Biochemist: This site mixes nonpolar side chains with hydroxyl and charged groups, across both helix and strand. How does a binder cover the greasy parts without stranding the polar ones? The target is a putative Se/S carrier protein-like domain-containing protein from Eubacteriales.

Its sequence is: MQDREYIATFNSTHHALTFERAAKNCNLKIIIMPVPRSIKASCGLAIKFSEDALDDIKSLINEKNLNYSGLYKIEDSNGKKDYIKMLQI

The starting nanobody is: EVQLVESGGGLVQPGGSLTLSCAASGSTDGIYSMAWYRQAPGKKRELVAGIEDSGIAYYMDSVKGRFTISRDNAKNSVYLQMNSLRAEDTAVYYCAALQIYEDEVKRYWGQGTLVTVSS

Co-folded model of the target and the binder:
């Protein structure tokens, strides 16, 4: 059984760290990681989380007006990862 | 492994100034960002100021215009100049570093340095 994973991306380190703190204060399981090169060529931070946190993450974004630049769904096929940008919040 | 050593904490009167220093040593390649957090009694740890490898600095709203963060990349050190100190700035201040290594972000914390602002 596999939970689908998602990545939030950010325009600044400040936004990423603010987002991380808000999620952790609500005891949401998240992992801070480098932004995948296939999404952005430059160095940066991203936050990964699983399907079971998705609705809570969406709610937190709206409640705290958290800044992020994009939200991606991770598709893993035979060890190859694709990042699919989600069309709505 | 990265070690962070803070210094510069102490007792100061309201309106006074302090400079905090944090030196990183060990396996310091890949340090992307260094920052100061603080934690007052009964409160959650909060980000105070940070600086990226590029030199871009950021601050929480309550310290803007009073605190200045700077970084010496050659020494892997970060400094927090704290001016116009207020009683609400009293806290244990922690240095933190983010390191990017093998597609992971590792976070390191110093032991903390106490800043007390009191008449």
């Amino acid at each position: 059984m596999q939970d689908r994973e998602y990545i939030a991306t950010f325009n600044s380190t400040h936004h990423a760290l603010t987002f991380e703190r808000a999620a952790k204060n609500c005891n949401l399981k998240i992992i801070i990681m480098p932004v995948p090169r296939s999404i952005k060529a430059s160095c940066g931070l991203a936050i990964k989380f699983s399907e079971d946190a998705l609705d809570d993450i969406k709610s937190l974004i709206n409640e705290k007006n958290l800044n992020y630049s994009g939200l991606y769904k991770i598709e893993d096929s035979n060890g190859k990862k694709d990042y699919i940008k989600m069309l709505q919040i | 492994e990265v070690q962070l050593v803070e210094s510069g904490g102490g007792l100061v009167q309201p309106g006074g100034s302090l400079t905090l220093s944090c030196a990183a040593s060990g396996s310091t390649d890949g340090i992307y960002s260094m920052a100061w957090y603080r934690q007052a009694p009964g409160k959650k740890r909060e980000l105070v100021a940070g600086i990226e490898d590029s030199g871009i600095a950021y601050y929480m709203d309550s310290v803007k215009g009073r605190f200045t963060i700077s970084r010496d990349n050659a020494k892997n050190s970060v400094y927090l100049q704290m001016n116009s100190l207020r009683a609400e700035d009293t806290a244990v201040y922690y240095c933190a570093a983010l390191q990017i290594y093998e597609d992971e972000v590792k976070r390191y914390w110093g032991q903390g340095t106490l800043v007390t602002v009191s008449s």

Structural biologist: We can compare each design with the parent, meaning the best design so far. All structures and effects on binding here are computed, not measured. Numbering is sequential along each chain, with no antibody scheme.

Biochemist: What does the binder mutation pair Y58->F + L98->F do?

Structural biologist: Y58 in CDR2 rests against target T13, H14 and L17, while L98 in CDR3 grazes target L17 and L45. The pair is predicted to impair binding severely. No reliable pose emerges, so I cannot separate the loss of a hydroxyl at 58 from the added bulk at 98.

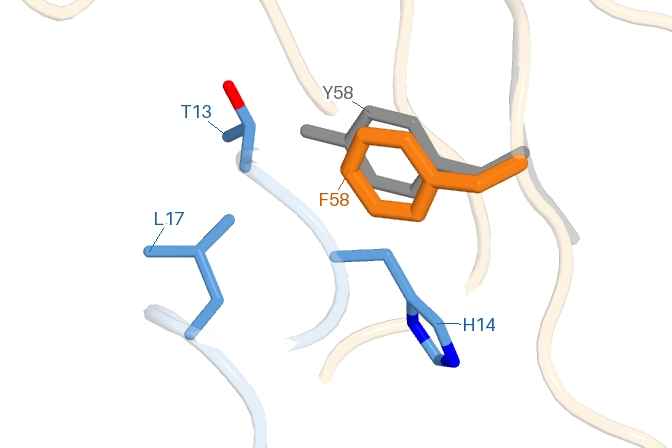
Binder Y58->F is shown near target T13, H14 and L17, with the old side chain gray, the new one orange and target residues blue. These views use one predicted model apiece and draw its polar contacts as dashes; some don't hold up in repeat predictions, and the text doesn't count them.

Biochemist: And R107->Y?

Structural biologist: R107 in CDR3 forms a salt bridge with target E20, though it also lies near the positive target K24. The calculation strongly disfavors tyrosine and cannot place the binder with confidence. Losing the charge that pairs with E20 is a plausible cause.

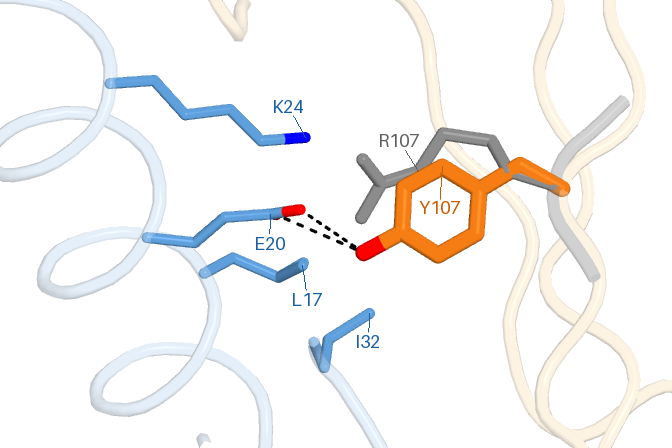
Binder R107->Y is shown with target L17, E20, K24 and I32.

Biochemist: What about Y58->T?

Structural biologist: This removes the ring lying against target T13, H14 and L17, and is predicted to impair binding. The resulting pose is uncertain, but threonine is probably too short to cover the same surface.

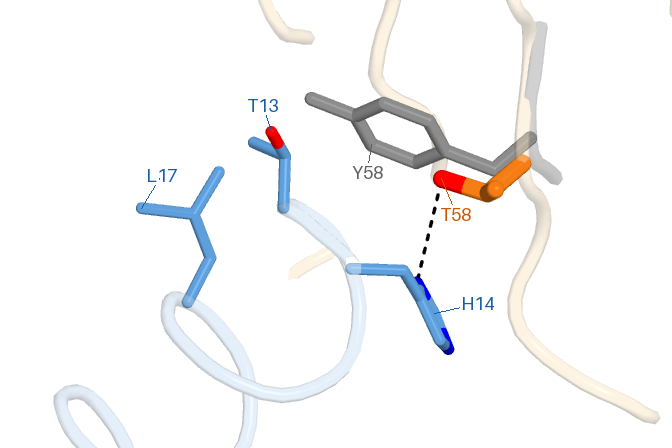
Binder Y58->T is shown with target T13, H14 and L17.

Biochemist: In CDR1, how does S33->E fare?

Structural biologist: S33 only brushes target T13. Glutamate is disfavored by the calculation. There is no dependable pose to inspect, though a charge here might lose its water without finding a partner.

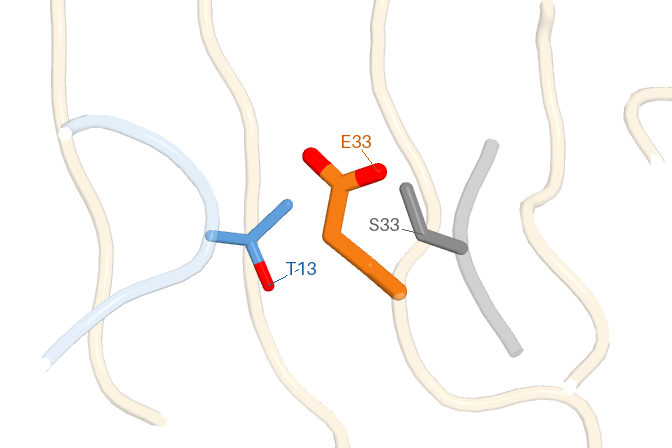
Binder S33->E is shown beside target T13.

Biochemist: And S33->V?

Structural biologist: Starting from that same glancing contact with target T13, this mutation is predicted to improve binding greatly, and the design becomes the parent. V33 packs against T13, suggesting that a small nonpolar group fills space serine leaves open. The gain comes despite two lost hydrogen bonds, from binder Y32 to T13 and from binder E52 to the T13 backbone.

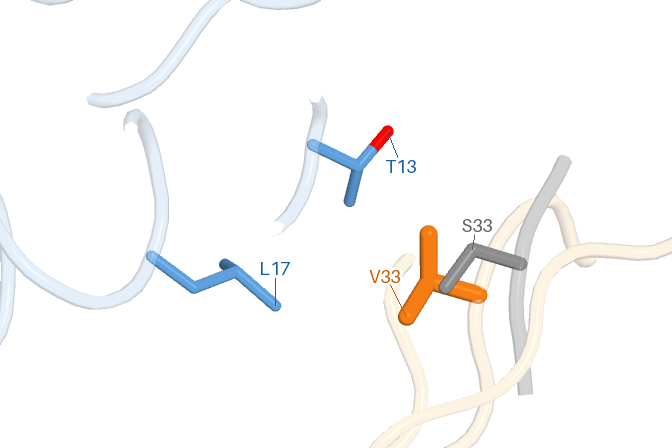
Binder S33->V is shown with target T13 and L17.

Biochemist: What happens with G55->L?

Structural biologist: G55 in CDR2 has no consistent contact with the target. Predicted binding is essentially unchanged, so the parent keeps glycine. Leucine finds no lasting partner either, which probably explains why its extra surface earns nothing.

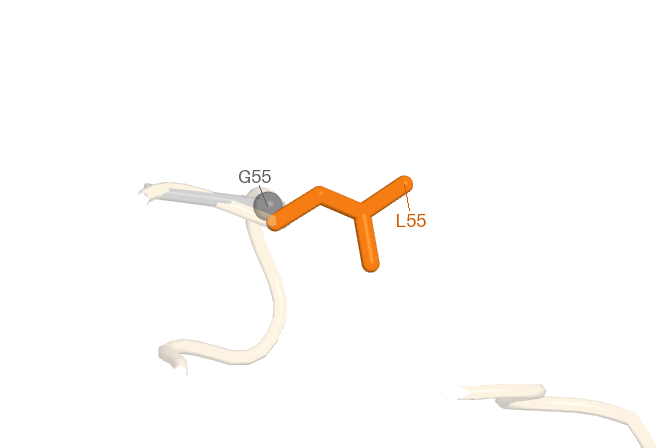
Binder G55->L is shown, with no target residue near enough to draw.

Biochemist: How about V33->L?

Structural biologist: V33 sits against target T13, and leucine in its place is predicted to impair binding. Yet L33 reaches both target T13 and L17, and binder Y32 regains its hydrogen bond to T13. The contacts do not explain the loss; the compact valine may simply fit more comfortably.

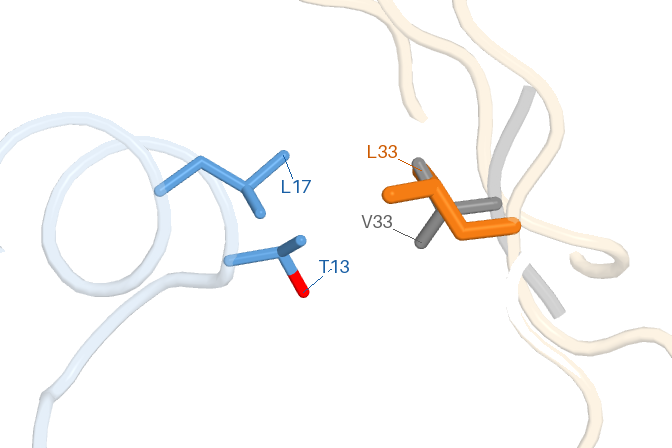
Binder V33->L is shown with target T13 and L17.

Biochemist: Over in CDR3, what does V105->L do?

Structural biologist: V105 lies on the target strand at I32, M33 and P34. The calculation is indifferent, and valine stays. Leucine covers the same nonpolar patch, and a salt bridge appears between binder D103 and target R37 without evident benefit.

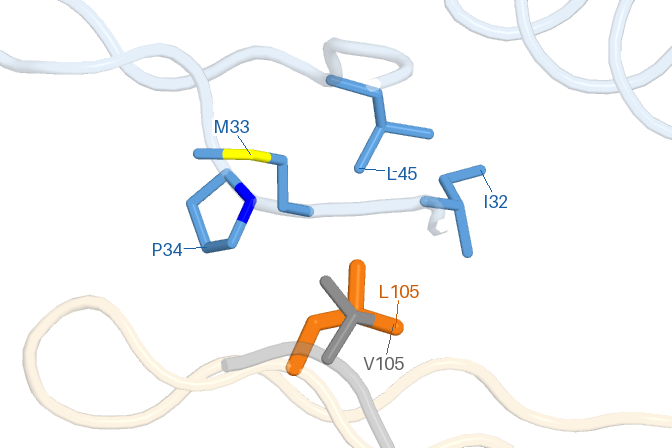
Binder V105->L is shown with target I32, M33, P34 and L45.

Biochemist: And E52->L + Y58->H together?

Structural biologist: E52 in CDR2 touches target T13 and hydrogen-bonds to it, while Y58 covers target T13, H14 and L17. This design is heavily disfavored by the calculation and has no trustworthy pose. Leucine's side chain cannot hydrogen-bond, and histidine offers a smaller, more polar ring, so either could contribute.

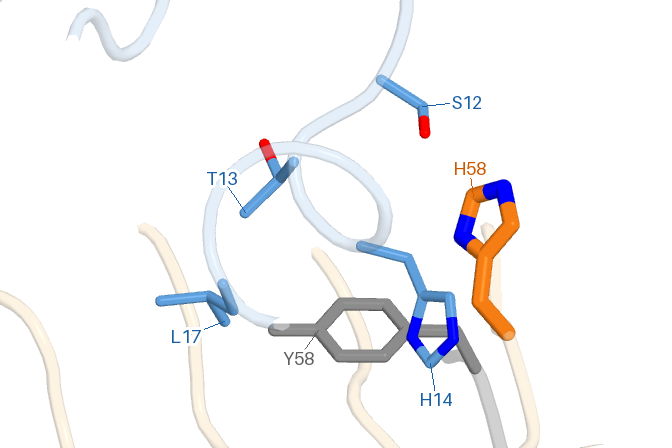
Binder Y58->H is shown with target S12, T13, H14 and L17.

Biochemist: What about Y32->I + R107->K?

Structural biologist: Binder Y32 in CDR1 contacts target C43 and L45, and R107 pairs with target E20 near K24. The combination is predicted to improve binding and becomes the parent. Binder I32 touches only L45, while K107 keeps the E20 salt bridge, with target R21 now its positive neighbor. Binder V33 shifts from target T13 to L17, and E52 regains its bond to the T13 backbone. This design alone cannot tell us which mutation matters.

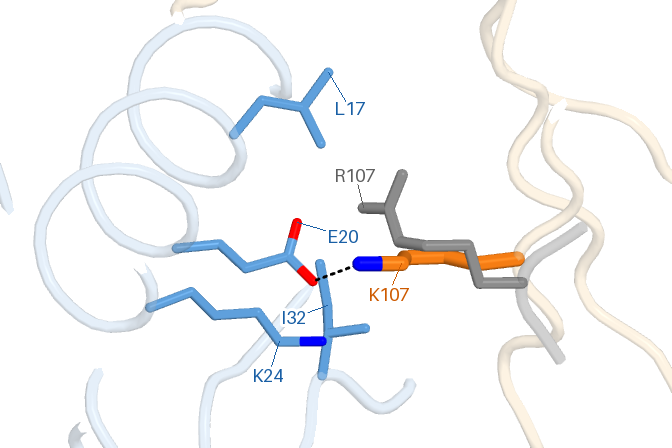
Binder R107->K is shown with target L17, E20, K24 and I32.

Biochemist: How does E104->K + V105->I compare?

Structural biologist: E104 in CDR3 skims target P34, and V105 covers target I32, M33 and P34. The pair is predicted to impair binding sharply. K104 still only skims P34, I105 adds target L45, and binder Y58 loses a hydrogen bond it makes to target T13 in the parent. The charge reversal may be costly, but these contacts do not settle it.

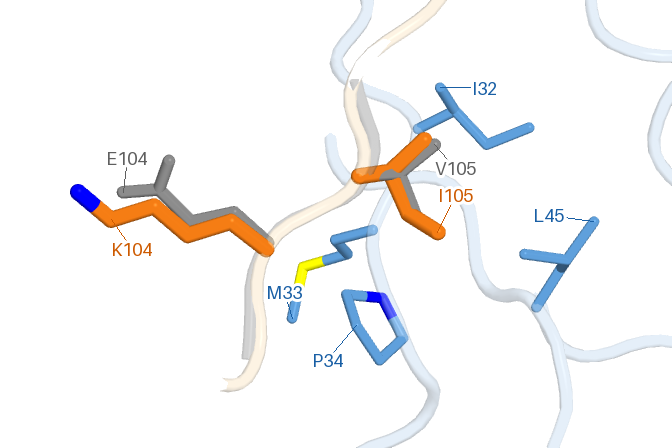
Binder E104->K + V105->I is shown with target I32, M33, P34 and L45.

Biochemist: What if the binder takes I32->Y alone?

Structural biologist: Binder I32 leans on target L45. Restoring tyrosine leaves predicted binding about level, so isoleucine stays. Y32 adds target C43, V33 moves back from target L17 to T13, and Y58 picks up L17. Hydrogen bonds from Y58 to T13 and from E52 to its backbone disappear. The tie suggests that lysine at 107 supplies the earlier pair's gain.

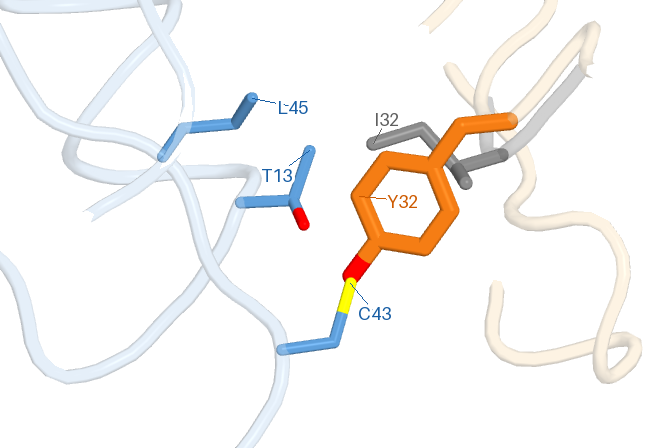
Binder I32->Y is shown with target T13, C43 and L45.

Biochemist: And E52->V?

Structural biologist: In this parent, E52 packs against target T13 and hydrogen-bonds to both its side chain and backbone. Valine is strongly disfavored by the calculation, which leaves the binder's placement unresolved. Presumably T13 needs a polar partner here, and valine cannot be one.

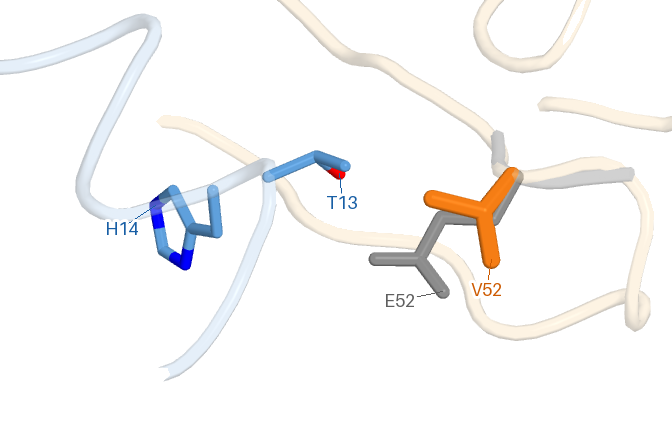
Binder E52->V is overlaid on the parent's pose, with target T13 and H14.

Biochemist: What does K107->R do by itself?

Structural biologist: K107 pairs with target E20, close to target R21. Going back to arginine is predicted to impair binding greatly. The salt bridge survives, but R107 lies near target K24, and binder Y58 loses its hydrogen bond to target T13. Charge alone seems insufficient: lysine's smaller tip may fit better among the target's own positive groups.

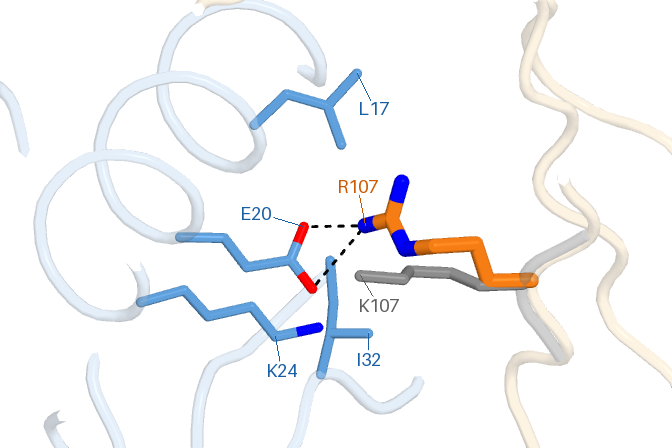
Binder K107->R is shown with target L17, E20, K24 and I32.

Biochemist: And Y58->F by itself?

Structural biologist: Y58 here contacts target T13 and H14 and hydrogen-bonds to T13. Phenylalanine is favored by the calculation, giving a new parent. F58 covers T13, H14 and L17, and binder V33 regains T13, although E52 loses its backbone bond. Better ring packing apparently outweighs the hydroxyl. That casts suspicion on L98->F in the earlier pair, though the parent differs.

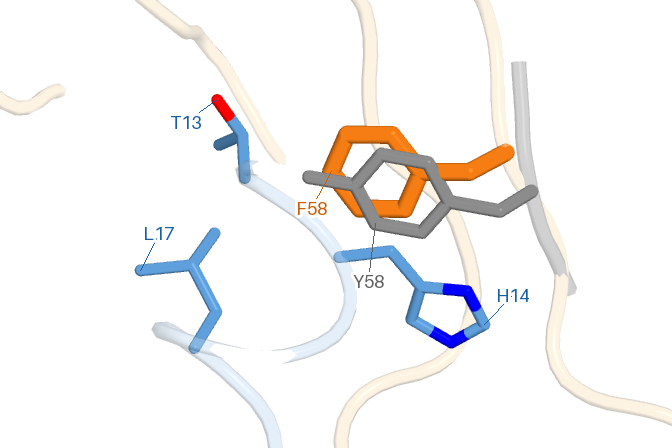
Binder Y58->F is shown with target T13, H14 and L17.

Biochemist: How does V105->I fare on this parent?

Structural biologist: V105 still rests on target I32, M33 and P34. The calculation finds little difference, and valine is retained. Isoleucine adds target L45 while binder V33 loses target L17, perhaps an even trade. This points toward E104->K as the earlier liability, without isolating it.

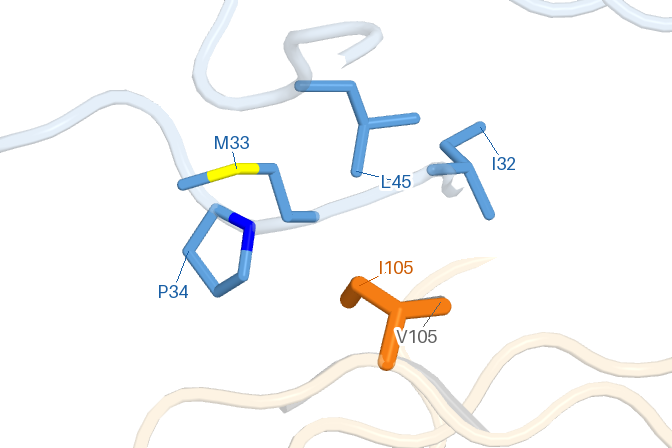
Binder V105->I is shown with target I32, M33, P34 and L45.

Biochemist: And V105->L in this background?

Structural biologist: It replaces the same valine on the same strand, but now is predicted to impair binding. Leucine keeps those contacts, and binder D103 again pairs with target R37. However, E52 loses its hydrogen bond to target T13, and K107 approaches target K24. The longer side chain may nudge the whole binder, at a cost that depends on the parent.

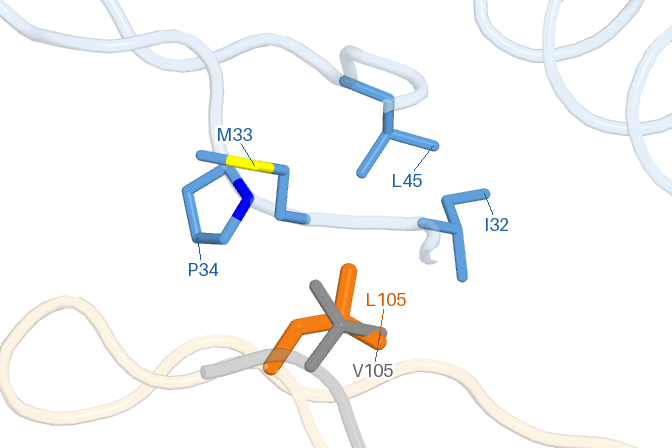
Binder V105->L is shown with target I32, M33, P34 and L45.

Biochemist: What about E52->T?

Structural biologist: E52 both touches and hydrogen-bonds to target T13. The calculation disfavors threonine. It keeps the touch but loses the bond, probably because its hydroxyl lacks glutamate's reach.

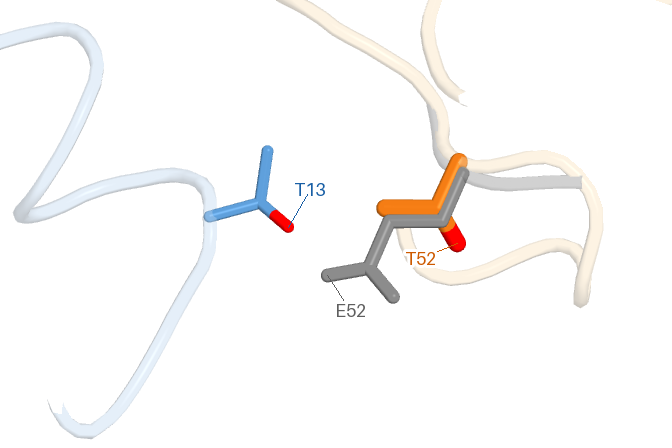
Binder E52->T is shown beside target T13.

Biochemist: And E52->N?

Structural biologist: Replacing that same partner of target T13 with asparagine is predicted to impair binding. N52 makes no persistent target contact, and binder F58 slips off T13. Polarity seems inadequate without glutamate's length or charge.

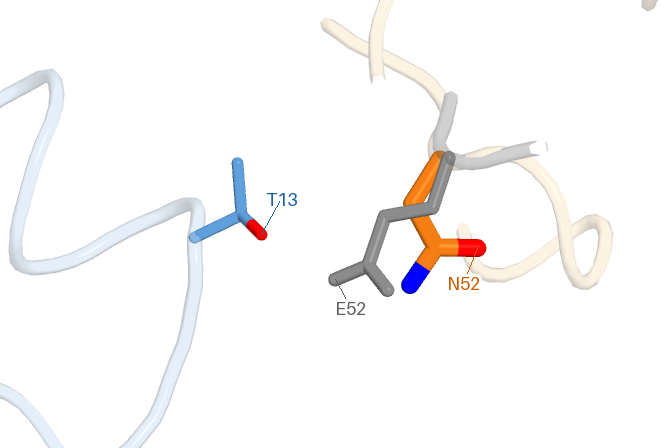
Binder E52->N is shown beside target T13.

Biochemist: Which design ranks highest overall?

Structural biologist: The one carrying Y32->I + S33->V + Y58->F + R107->K. It is predicted to bind far better than the start, with a confidently modelled interface.

Its sequence is: EVQLVESGGGLVQPGGSLTLSCAASGSTDGIIVMAWYRQAPGKKRELVAGIEDSGIAFYMDSVKGRFTISRDNAKNSVYLQMNSLRAEDTAVYYCAALQIYEDEVKKYWGQGTLVTVSS

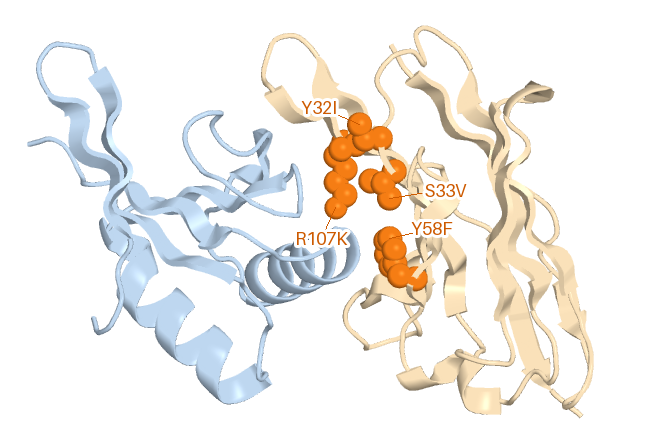
The final complex shows the target in pale blue and the binder in pale orange, with side chains that differ from the start as orange spheres.

Biochemist: So what does this target want from a binder?

Structural biologist: Around target T13, H14 and L17, the predictions favor a compact valine at binder position 33, a phenyl ring at 58, and glutamate at 52 to hydrogen-bond with T13. Opposite target E20, they favor lysine at 107 over arginine. On the target strand at I32, M33 and P34, valine or isoleucine at binder 105 suits, while binder 32 accepts isoleucine or tyrosine against target L45.

In the model, binder L47 and L98 also pack against target L17. Framework residues K44 and R45 hydrogen-bond with target N25, and R45 rests on target R21, though no design isolates these contributions.

The predictions argue against shorter or nonpolar residues at 52, glutamate or leucine at 33, and giving up the ring at 58 or the charge at 107. Leucine at 105 is neutral at best, and L98->F and E104->K remain suspects. Overall, they favor close-fitting nonpolar groups around well-placed polar partners, and extra contacts alone do not ensure better predicted binding.